Designing an antibody Fv against a bacterial DNA ligase

How can one antibody surface accommodate charged side chains, nonpolar patches and exposed loop backbone all at once? That is the problem posed by this site on DNA ligase from Actinomycetes bacterium, whose sequence here may represent a single domain. Covering a polar group strips away its water, a cost that new interactions must repay.

Target sequence: MTEDKPAHEGEQLFTGLTFVLTGTLVDMTRADATALIEALGGKVSGSVSKKTSYVVAGAEAGSKLEKARQLGVAILTEDQFKELAKK

Starting antibody: VH: QVQLVQSGAEVKKPGASVKVSCKASGYSVIFYRISWVRQAPGQGIEWMGWIMMYNGQTNYAQKVQGRVTMTTDRSTSTAYMDLRSLRSDDTAVYYCARDLLITDPGLPGLTALLVWGQGTTVTVSS VL: DVVMTQSPLSLPVTLGQPASISCRSSQSVLADDGDNYLNWFQQRPGQSPRRLIYKASNRSSGVPDRFSGSGSGTDFTLKISRVEAEDVGFYYCMQDLYATPTFGGGTKVEIK

Predicted structure:
């Protein structure tokens, strides 16, 4: 098992990434964000863990942000998430 | 080759600042963090903080909070660590290392601190 | 911050003999996902640290199988089944479960 195996040709933008959505997004619903993440090969989880790549925080985000800080998980604003998804 | 290359050694006086660079190559930097650690002569390893290459979000160790600024330049794939108000006890080798943030789209699953820079010696003396 | 305590601080060994290094954390590093976020690093004289073991028991790529890690929760062990001359140096445990990663104080392995 190699930790540094390079990406296979044709892998999607979010392959291997896990997102947690929290709070209220302005420009899309959580369902829309989930569909976008999955279309790009990523996964959405209901809870924050060490395996979480990003927490996407909308308005009035709550306890999931606290868990993200505790575990050192990266936090994206909605605008940052949208910019990342366009890559 | 996945590689982190750091800037050269620095000699500084107390009260000055130092800025160490860490240039990444061989992988997509926007999906990773760069951690900075240091090791004083004859001492163990101390984590200083990390920076997300994508958006510049940082997390600093409390011991250096207020004196450290980490920045990135995505166009050159380079992370920077700026430590101000230097003291003699900041004399150390400073390392950057690729940090666990994500399962890399090209490098599945196992990325925390596997790749290290060569180190930058910073000497703070009168 | 989670305090990582290593023992022994100095470990003189005879070539070809086993070595064992202990690491204890002040808080559990066993995550809700079932993984222990405990790593072992080797630092040979004059070199950058090299990760040997991640998630308590997994060898990093290129690490010889004479290195093994074990333990869970707060108590962890790195073993070298047969020490070789190239194994001289410092060994550090490190937890990265929490936002502030912390390292143990190190164990110097030397040939007696």
């Amino acid at each position: 098992m190699t930790e540094d195996k390079p990406a296979h040709e044709g892998e999607q933008l979010f392959t291997g990434l896990t997102f947690v959505l929290t709070g209220t997004l302005v420009d899309m619903t959580r369902a829309d964000a989930t569909a976008l993440i999955e279309a790009l090969g990523g996964k959405v989880s209901g809870s924050v863990s060490k395996k979480t790549s990003y927490v996407v925080a909308g308005a009035e985000a709550g306890s999931k942000l606290e868990k993200a800080r505790q575990l050192g998980v990266a936090i994206l604003t909605e605008d940052q998430f949208k910019e990342l998804a366009k890559k | 080759q996945v590689q982190l290359v750091q800037s050269g050694a620095e000699v500084k006086k107390p009260g000055a600042s130092v800025k160490v660079s860490c240039k990444a190559s061989g992988y997509s930097v926007i999906f990773y963090r760069i951690s900075w650690v240091r090791q004083a002569p004859g001492q163990g390893i101390e984590w200083m903080g990390w920076i997300m290459m994508y958006n510049g979000q940082t997390n600093y160790a409390q011991k250096v909070q207020g004196r450290v600024t980490m920045t990135t330049d995505r166009s050159t794939s380079t992370a920077y660590m700026d430590l101000r108000s230097l003291r003699s006890d900041d004399t150390a080798v400073y390392y950057c290392a690729r940090d666990l943030l994500i399962t890399d789209p090209g490098l599945p699953g196992l990325t925390a601190l596997l790749v290290w820079g060569q180190g930058t010696t910073v000497t703070v003396s009168s | 911050d989670v305090v990582m305590t290593q023992s022994p601080l100095s470990l003189p060994v005879t070539l070809g003999q086993p070595a064992s290094i202990s690491c204890r954390s002040s808080q559990s590093v066993l995550a809700d996902d079932g993984d222990n976020y405990l790593n072992w690093f080797q630092q040979r004289p004059g070199q950058s640290p090299r990760r040997l073991i991640y998630k308590a028991s997994n060898r990093s790529s290129g690490v010889p199988d004479r290195f093994s890690g074990s333990g869970s929760g707060t108590d962890f062990t790195l073993k070298i089944s047969r020490v070789e001359a190239e194994d001289v140096g410092f060994y550090y445990c490190m937890q990265d479960l929490y936002a502030t990663p912390t390292f143990g104080g190190g164990t110097k392995v030397e040939i007696k």

All structures and outcomes here come from modelling, so every statement about binding is a prediction rather than a measurement. Antibody residues are labelled heavy or light and numbered sequentially along each chain. Each variant is compared with the parent sequence, the best design so far, and its substitutions carry forward only if it improves on that parent.

What happens with heavy Leu107Val/light Tyr37Gly, which shortens side chains in CDR-H3 and CDR-L1? The starting antibody has no reliable placement on the target, so their original contacts are unknown.

Result: The modelled interface deteriorates. The variant cannot be placed reliably either, leaving no contacts to explain the difference.

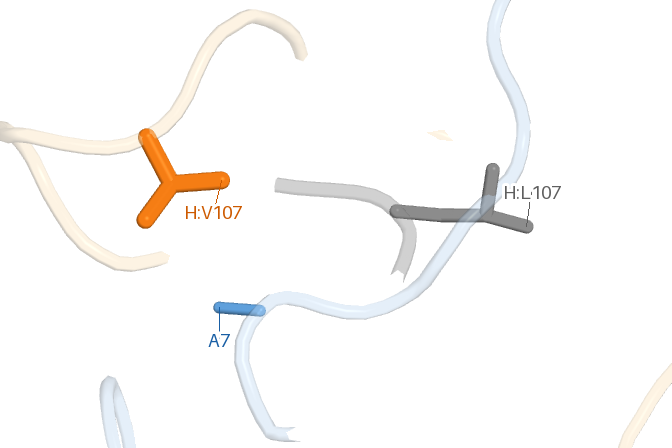
Heavy Leu107Val near target Ala7, with the old binder laid onto the new pose; close-ups show old side chains in gray, new ones in orange and target residues in blue. In every panel, a dashed line is a polar contact in that particular model; the text counts only contacts that most of the models share.

What does light Leu97Ala do in CDR-L3? This leucine likewise has no assignable contacts.

Result: The variant is predicted to bind more tightly and becomes the parent sequence. The antibody now has a credible pose, with light Ala97 grazing target Lys50 and Leu71. Since alanine adds so little contact, the benefit may come from removing bulk that keeps the loop from settling.

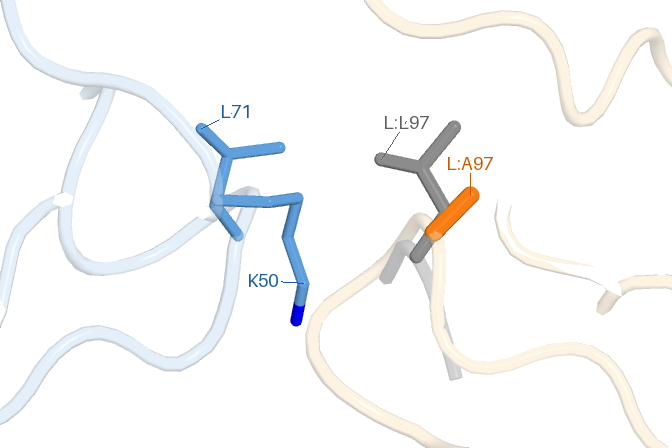
Light Leu97Ala beside target Lys50 and Leu71.

How does heavy Tyr54Leu/light Asp32Asn fare? The CDR-H2 tyrosine rests against target Leu76, Gln80 and Leu84 and hydrogen-bonds to the backbone of the latter two. The CDR-L1 aspartate forms a salt bridge with target Lys67.

Result: Predicted binding is much weaker, and the pose becomes uncertain. Neutralizing the partner of target Lys67 is a plausible cause, although the two substitutions are not separated.

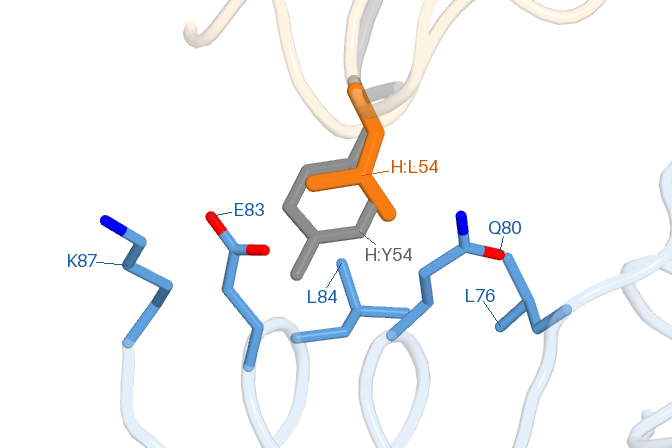
Heavy Tyr54Leu with target Leu76, Gln80, Glu83, Leu84 and Lys87.

What about heavy Tyr54Gly/Asn55Asp? This replaces the same tyrosine along with its neighbour, which lies against target Gln80 and hydrogen-bonds to it.

Result: The modelled interface improves, and both substitutions are kept. The pose shifts, leaving heavy Gly54 in light contact with target Leu84 and Lys87, and heavy Asp55 with target Tyr54, Leu76 and Leu84. Heavy Arg74 gains packing against target Lys87, while heavy Gln57 loses packing against target Ile75. A smaller, more flexible loop tip may allow a better overall fit, but neither substitution can be credited alone.

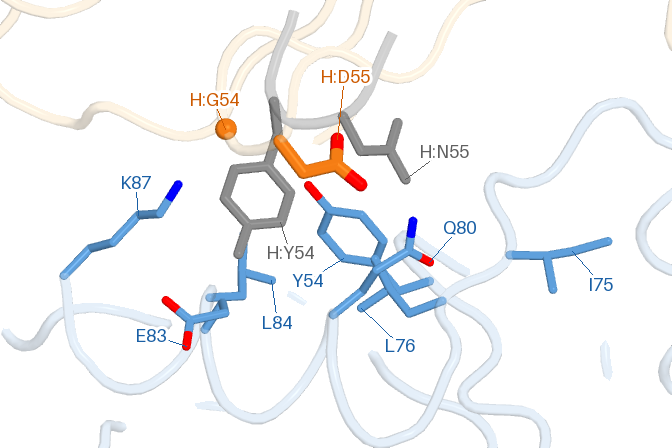
Heavy Tyr54Gly/Asn55Asp with target Tyr54, Ile75, Leu76, Gln80, Leu84 and Lys87.

What follows from heavy Ser28Ile/heavy Arg98Asn/light Ala99Glu? The CDR-H1 serine has no lasting contact, the CDR-H3 arginine forms a salt bridge with target Asp4, and the CDR-L3 alanine shares a backbone-to-backbone hydrogen bond with target Gln70.

Result: The modelled interface deteriorates sharply, with no dependable pose. Losing the salt bridge or bringing a carboxylate close to target backbone could each be responsible.

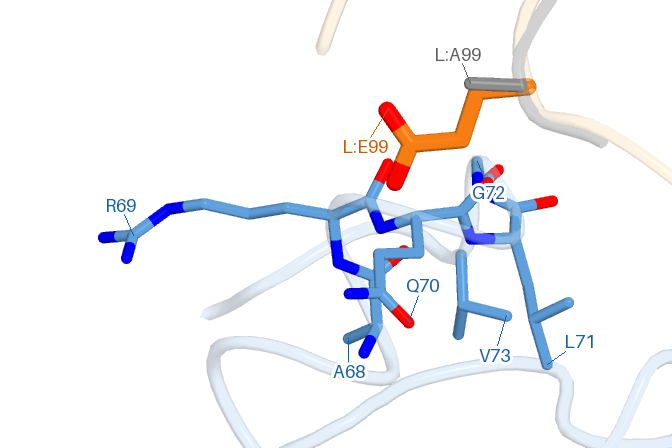
Light Ala99Glu, laid onto the earlier design's pose, beside target Ala68 through Val73.

How does the antibody respond to heavy Thr103Asn/light Asp32Tyr/light Tyr37Gly? The CDR-H3 threonine pairs its backbone with that of target Gly16, hydrogen-bonds to target Thr18 and leans on target Lys51. Light Asp32 pairs with target Lys67, and light Tyr37 lies along target Lys50.

Result: It is predicted to bind far more weakly and can no longer be positioned with confidence. Disturbing several partners of the target's lysines at once probably contributes.

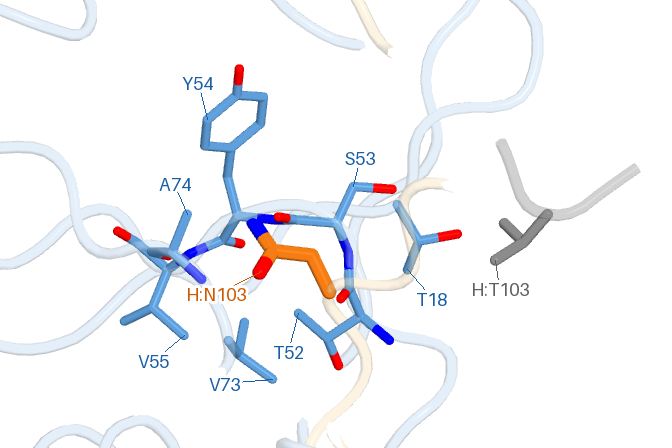
Heavy Thr103Asn, laid onto the earlier design's pose, near target Thr18, Ser53 and Tyr54.

What is the effect of heavy Ile30Gly/Arg33Lys/Leu114Phe? In CDR-H1, the isoleucine touches target Lys87 and the arginine hydrogen-bonds to the backbone of target Gly72. The CDR-H3 leucine has no regular partner.

Result: Predicted binding is about the same, so the parent sequence stays. Heavy Lys33 preserves the hydrogen bond, while heavy Gly30 and Phe114 make no persistent contact. Packing is lost between heavy Met52 and target Ala74 and between heavy Ile102 and target Gly16. The contacts do not explain why these losses cost so little.

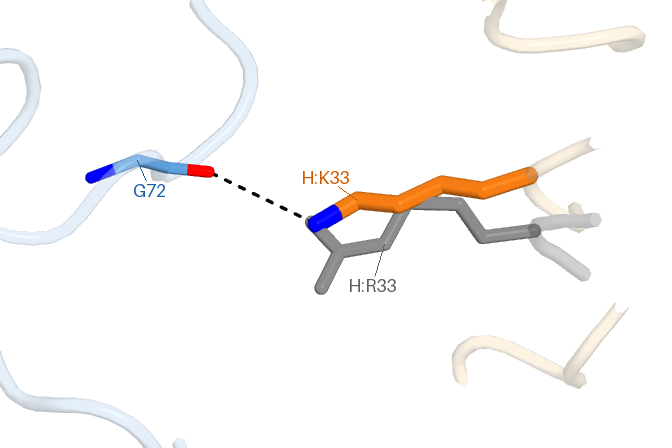
Heavy Arg33Lys beside target Gly72.

What comes of heavy Leu110Phe/light Ala99Phe? The leucine, in CDR-H3, has no consistent contact, while the alanine makes its backbone bond to target Gln70.

Result: The modelled interface deteriorates greatly, and the pose is unreliable. A ring at light 99 may crowd a close backbone approach, though the heavy substitution could also contribute.

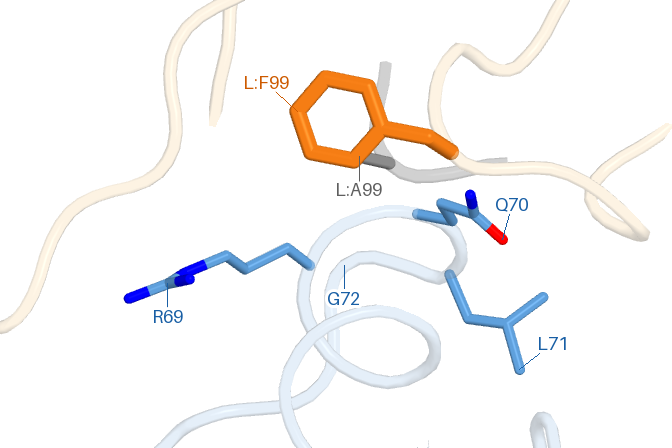
Light Ala99Phe with target Arg69, Gln70, Leu71 and Gly72.

And what does heavy Leu110Phe do alone, replacing only that unengaged leucine?

Result: This variant is predicted to bind more weakly. The phenylalanine also finds no stable partner, so contacts offer no explanation. The decline is smaller than with the pair, suggesting that light Ala99Phe adds harm of its own.

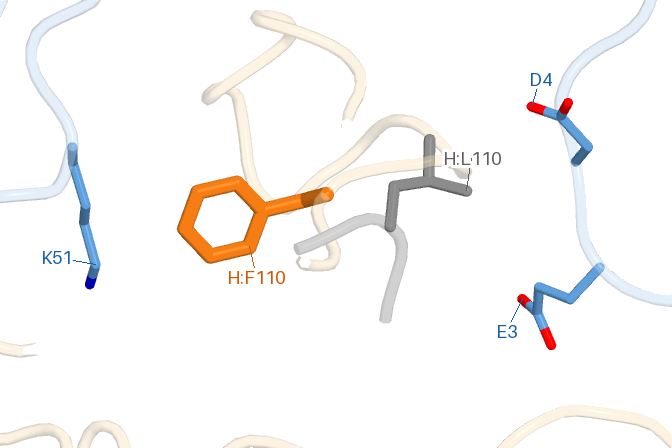
Heavy Leu110Phe with target Glu3, Asp4 and Lys51.

What happens when heavy Phe31Lys exchanges a ring for a charge in CDR-H1? The phenylalanine sits on a nonpolar patch formed by target Leu13, Phe14, Leu17 and Leu84.

Result: The modelled interface improves, giving a new parent sequence. Heavy Lys31 forms a salt bridge with target Glu11, hydrogen-bonds to the backbone of target Gln12 and Thr15, and still touches target Leu17. Heavy Ile30 now covers target Leu13 and Phe14, and its backbone bonds to target Tyr54. The gain likely reflects a division of labour: lysine satisfies polar groups while its neighbour takes over nonpolar surface.

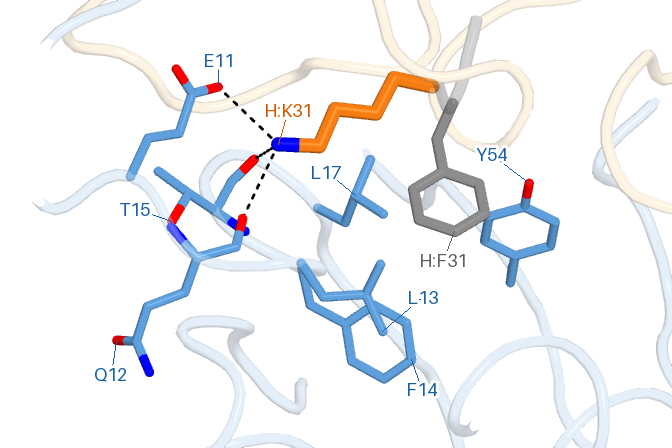
Heavy Phe31Lys with target Glu11 through Thr15, Leu17 and Tyr54.

How does light Asp33Asn compare? This CDR-L1 aspartate forms a salt bridge with target Lys51.

Result: Weaker binding is predicted. The asparagine only brushes target Lys51, and light Asp35 loses its own salt bridge to that lysine. Because asparagine is nearly the same size as aspartate, the missing charge is the likely cause.

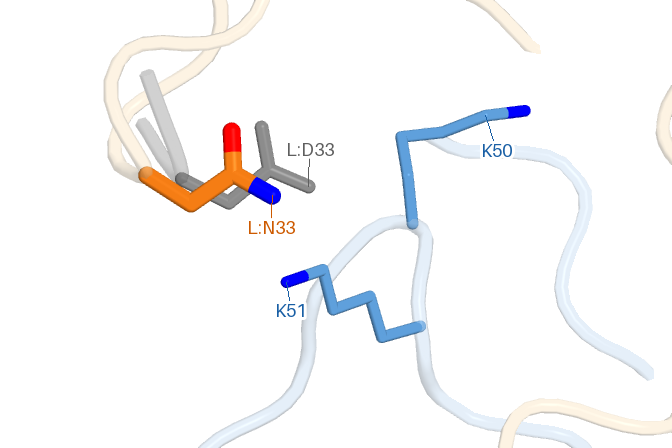
Light Asp33Asn beside target Lys50 and Lys51.

What does heavy Leu114Ala change? In the current parent sequence, this leucine rests against target Glu3.

Result: The modelled interface is about as good as before, and the substitution is not kept. Alanine makes no lasting contact and heavy Val2 loses its packing with target Asp4, while light Asp33 gains packing with target Lys51. The leucine's contact appears to be dispensable.

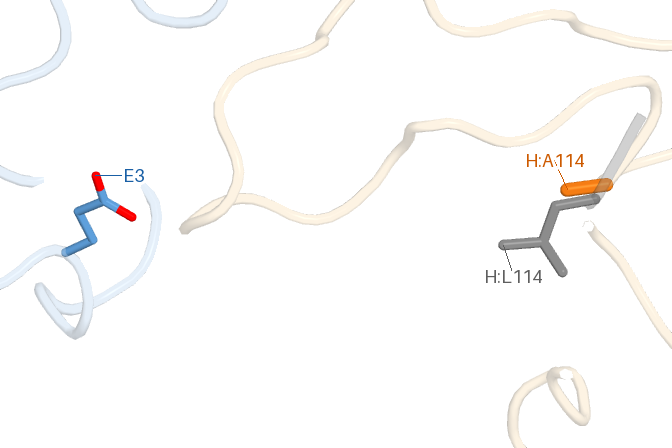
Heavy Leu114Ala near target Glu3.

Where does heavy Arg33Lys/Asp55Asn/Leu114Ile lead? The arginine bonds to the backbone of target Gly72, the aspartate skims target Leu76, and the leucine touches target Glu3.

Result: The variant is predicted to bind more tightly, and all three substitutions carry forward. The restored heavy Asn55 hydrogen-bonds to the backbone of target Ile75 and packs against target Leu76. Heavy Lys33 only just reaches target Gly72, as heavy Ile114 does target Met1 and Asp4. Heavy Trp50 gains packing with target Gly72 and light Asp33 with target Lys51, while heavy Met52 loses it with target Tyr54. Unlike aspartate, asparagine can donate a side-chain hydrogen bond, which may help in this pose, although its effect is not isolated.

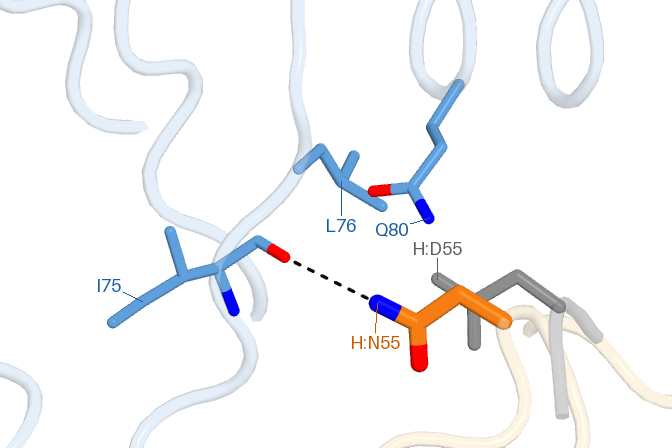
Heavy Asp55Asn with target Ile75, Leu76 and Gln80.

How does heavy Arg98Tyr/Leu100Gln/Leu107Tyr fare in CDR-H3? Heavy Arg98 forms the salt bridge with target Asp4, heavy Leu100 grazes the same residue, and heavy Leu107 lies against target His8.

Result: The modelled interface deteriorates. Heavy Tyr98 and Gln100 make only glancing contact with target Ala7, and heavy Tyr107 rests on target Gly16. Light Tyr54 and Ser60 pick up target Glu3, but heavy Tyr27 loses its packing with target Asp4 and heavy Asn55 its bond to target Ile75. The new contacts probably fail to repay the loosened hold on target Asp4.

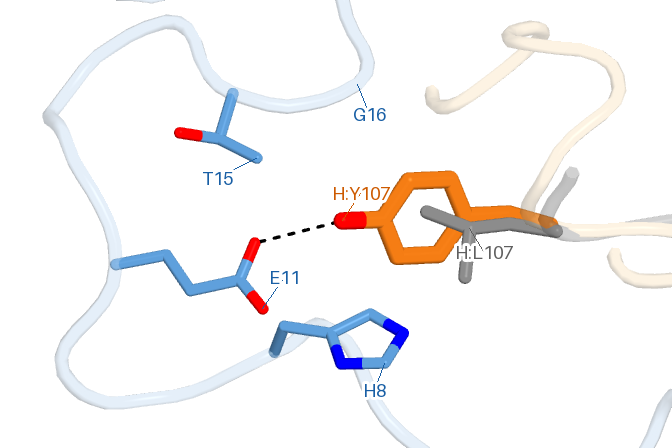
Heavy Leu107Tyr with target His8, Glu11, Thr15 and Gly16.

What if heavy Leu100Lys puts a positive charge where the leucine lightly touches target Asp4?

Result: The antibody is predicted to bind much more weakly. The lysine bonds to the backbone of target Glu3 but forms no salt bridge, and heavy Tyr27 loses its packing against target Pro6. A nearby acid does not guarantee an ion pair, and the lysine may give up water for too little return.

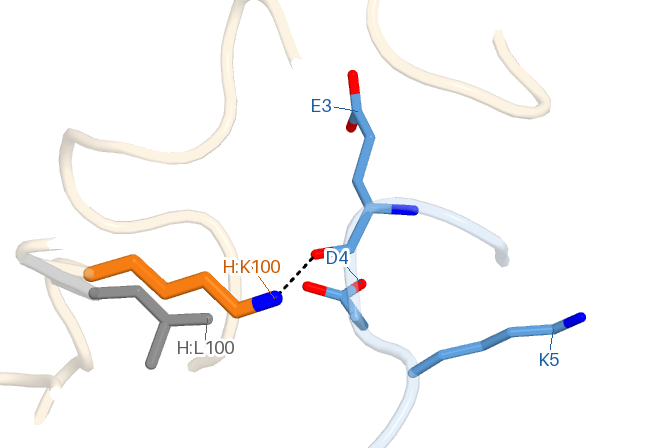
Heavy Leu100Lys beside target Glu3, Asp4 and Lys5.

What is the outcome of heavy Tyr27Ile/heavy Leu101Asp/light Tyr37Ile? Heavy Tyr27, in CDR-H1, lies across target Asp4 and Pro6 and hydrogen-bonds to the backbone of target Lys5. Heavy Leu101, in CDR-H3, touches target Tyr54 and bonds through its backbone to target Ser53. Light Tyr37 flanks target Lys50.

Result: The modelled interface deteriorates severely. The pose shifts, and none of the new residues holds a contact. Some packing appears elsewhere, but heavy Ile30, Trp50 and Asn55 all lose interactions. Removing two rings and putting a charge in a nonpolar position may together unseat the antibody.

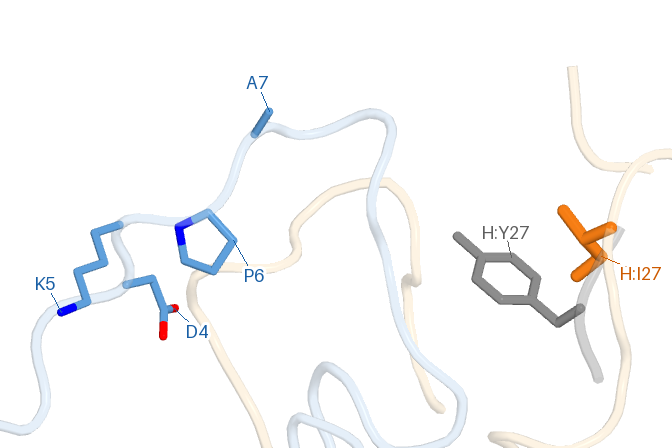
Heavy Tyr27Ile with target Asp4, Lys5, Pro6 and Ala7.

What about heavy Tyr27Met/heavy Ile114Leu/light Asp32Lys? The tyrosine holds target Asp4 through Pro6, the isoleucine brushes target Met1 and Asp4, and the aspartate pairs with target Lys67.

Result: Far weaker binding is predicted. Heavy Met27 scarcely reaches target Asp4, heavy Leu114 has no stable contact, and heavy Asn55 loses its bond to target Ile75. Light Lys32 now sits close to target Lys67. Repulsion between these lysines and loss of the tyrosine's contacts are both likely contributors.

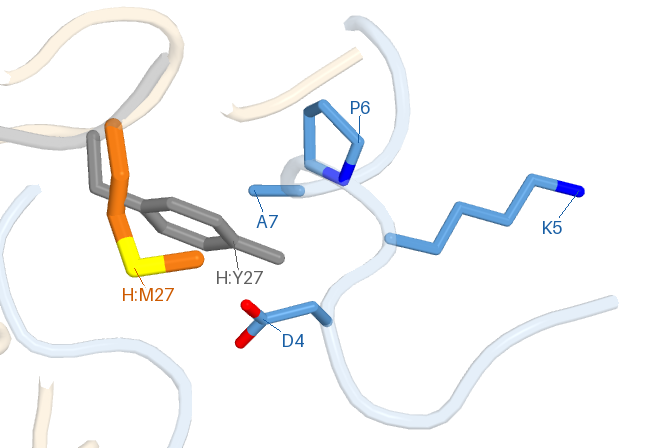
Heavy Tyr27Met with target Asp4, Lys5, Pro6 and Ala7.

How does heavy Leu100Val/heavy Leu107Phe/light Lys55Leu perform? Heavy Leu100 grazes target Asp4, heavy Leu107 meets target His8, and the CDR-L2 lysine sits near the like charge of target Lys51.

Result: The modelled interface deteriorates. Light Leu55 has no lasting contact, heavy Val100 skims target Glu3, and heavy Phe107 settles on target Thr15 and Gly16. Heavy Met52 and light Tyr37 gain interactions, but heavy Tyr27 loses its hold on target Asp4 and Lys5, and heavy Trp50 on target Gly72. These losses may outweigh any relief from repulsion.

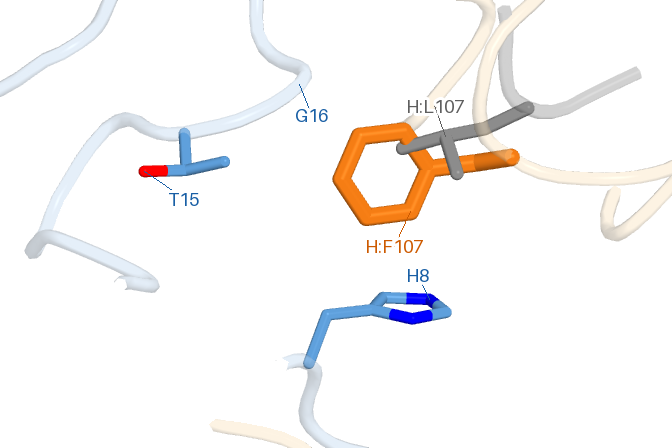
Heavy Leu107Phe with target His8, Thr15 and Gly16.

The best design overall carries heavy Phe31Lys/Arg33Lys/Tyr54Gly/Leu114Ile and light Leu97Ala, with heavy 55 back at its original asparagine. Its interface is modelled with confidence, and it is predicted to bind far more tightly than the starting antibody.

Final antibody: VH: QVQLVQSGAEVKKPGASVKVSCKASGYSVIKYKISWVRQAPGQGIEWMGWIMMGNGQTNYAQKVQGRVTMTTDRSTSTAYMDLRSLRSDDTAVYYCARDLLITDPGLPGLTALIVWGQGTTVTVSS VL: DVVMTQSPLSLPVTLGQPASISCRSSQSVLADDGDNYLNWFQQRPGQSPRRLIYKASNRSSGVPDRFSGSGSGTDFTLKISRVEAEDVGFYYCMQDAYATPTFGGGTKVEIK

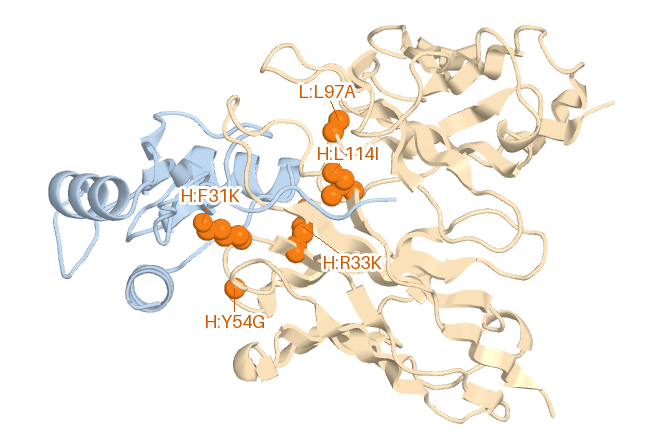
The whole final complex, with the target pale blue, the binder pale orange and side chains that differ from the start as orange spheres.

What, then, does this target want from a binder? The predictions favor charges with specific partners: lysine at heavy 31 for target Glu11, arginine at heavy 98 for target Asp4, and aspartates at light 32, 33 and 35 for target Lys67 and Lys51. Single substitutions support heavy 31 and light 33 most directly. Heavy Asp104 also pairs with target Lys43, though it is never varied.

Around those charges, the favored model uses tyrosines at heavy 27 and light 37 against target Pro6 and Lys50, and aliphatic side chains at heavy 30, 101 and 107 against the target's Leu13 patch, Tyr54 and His8. Heavy Asn55, Gln57 and Thr103 supply hydrogen bonds to target backbone. Small residues appear to suit heavy 54 and light 97 and 99, while heavy 114 seems tolerant.

The predictions disfavor lysine at heavy 100, phenylalanine at heavy 110 or light 99, and variants that neutralize or reverse the acidic charges of CDR-L1.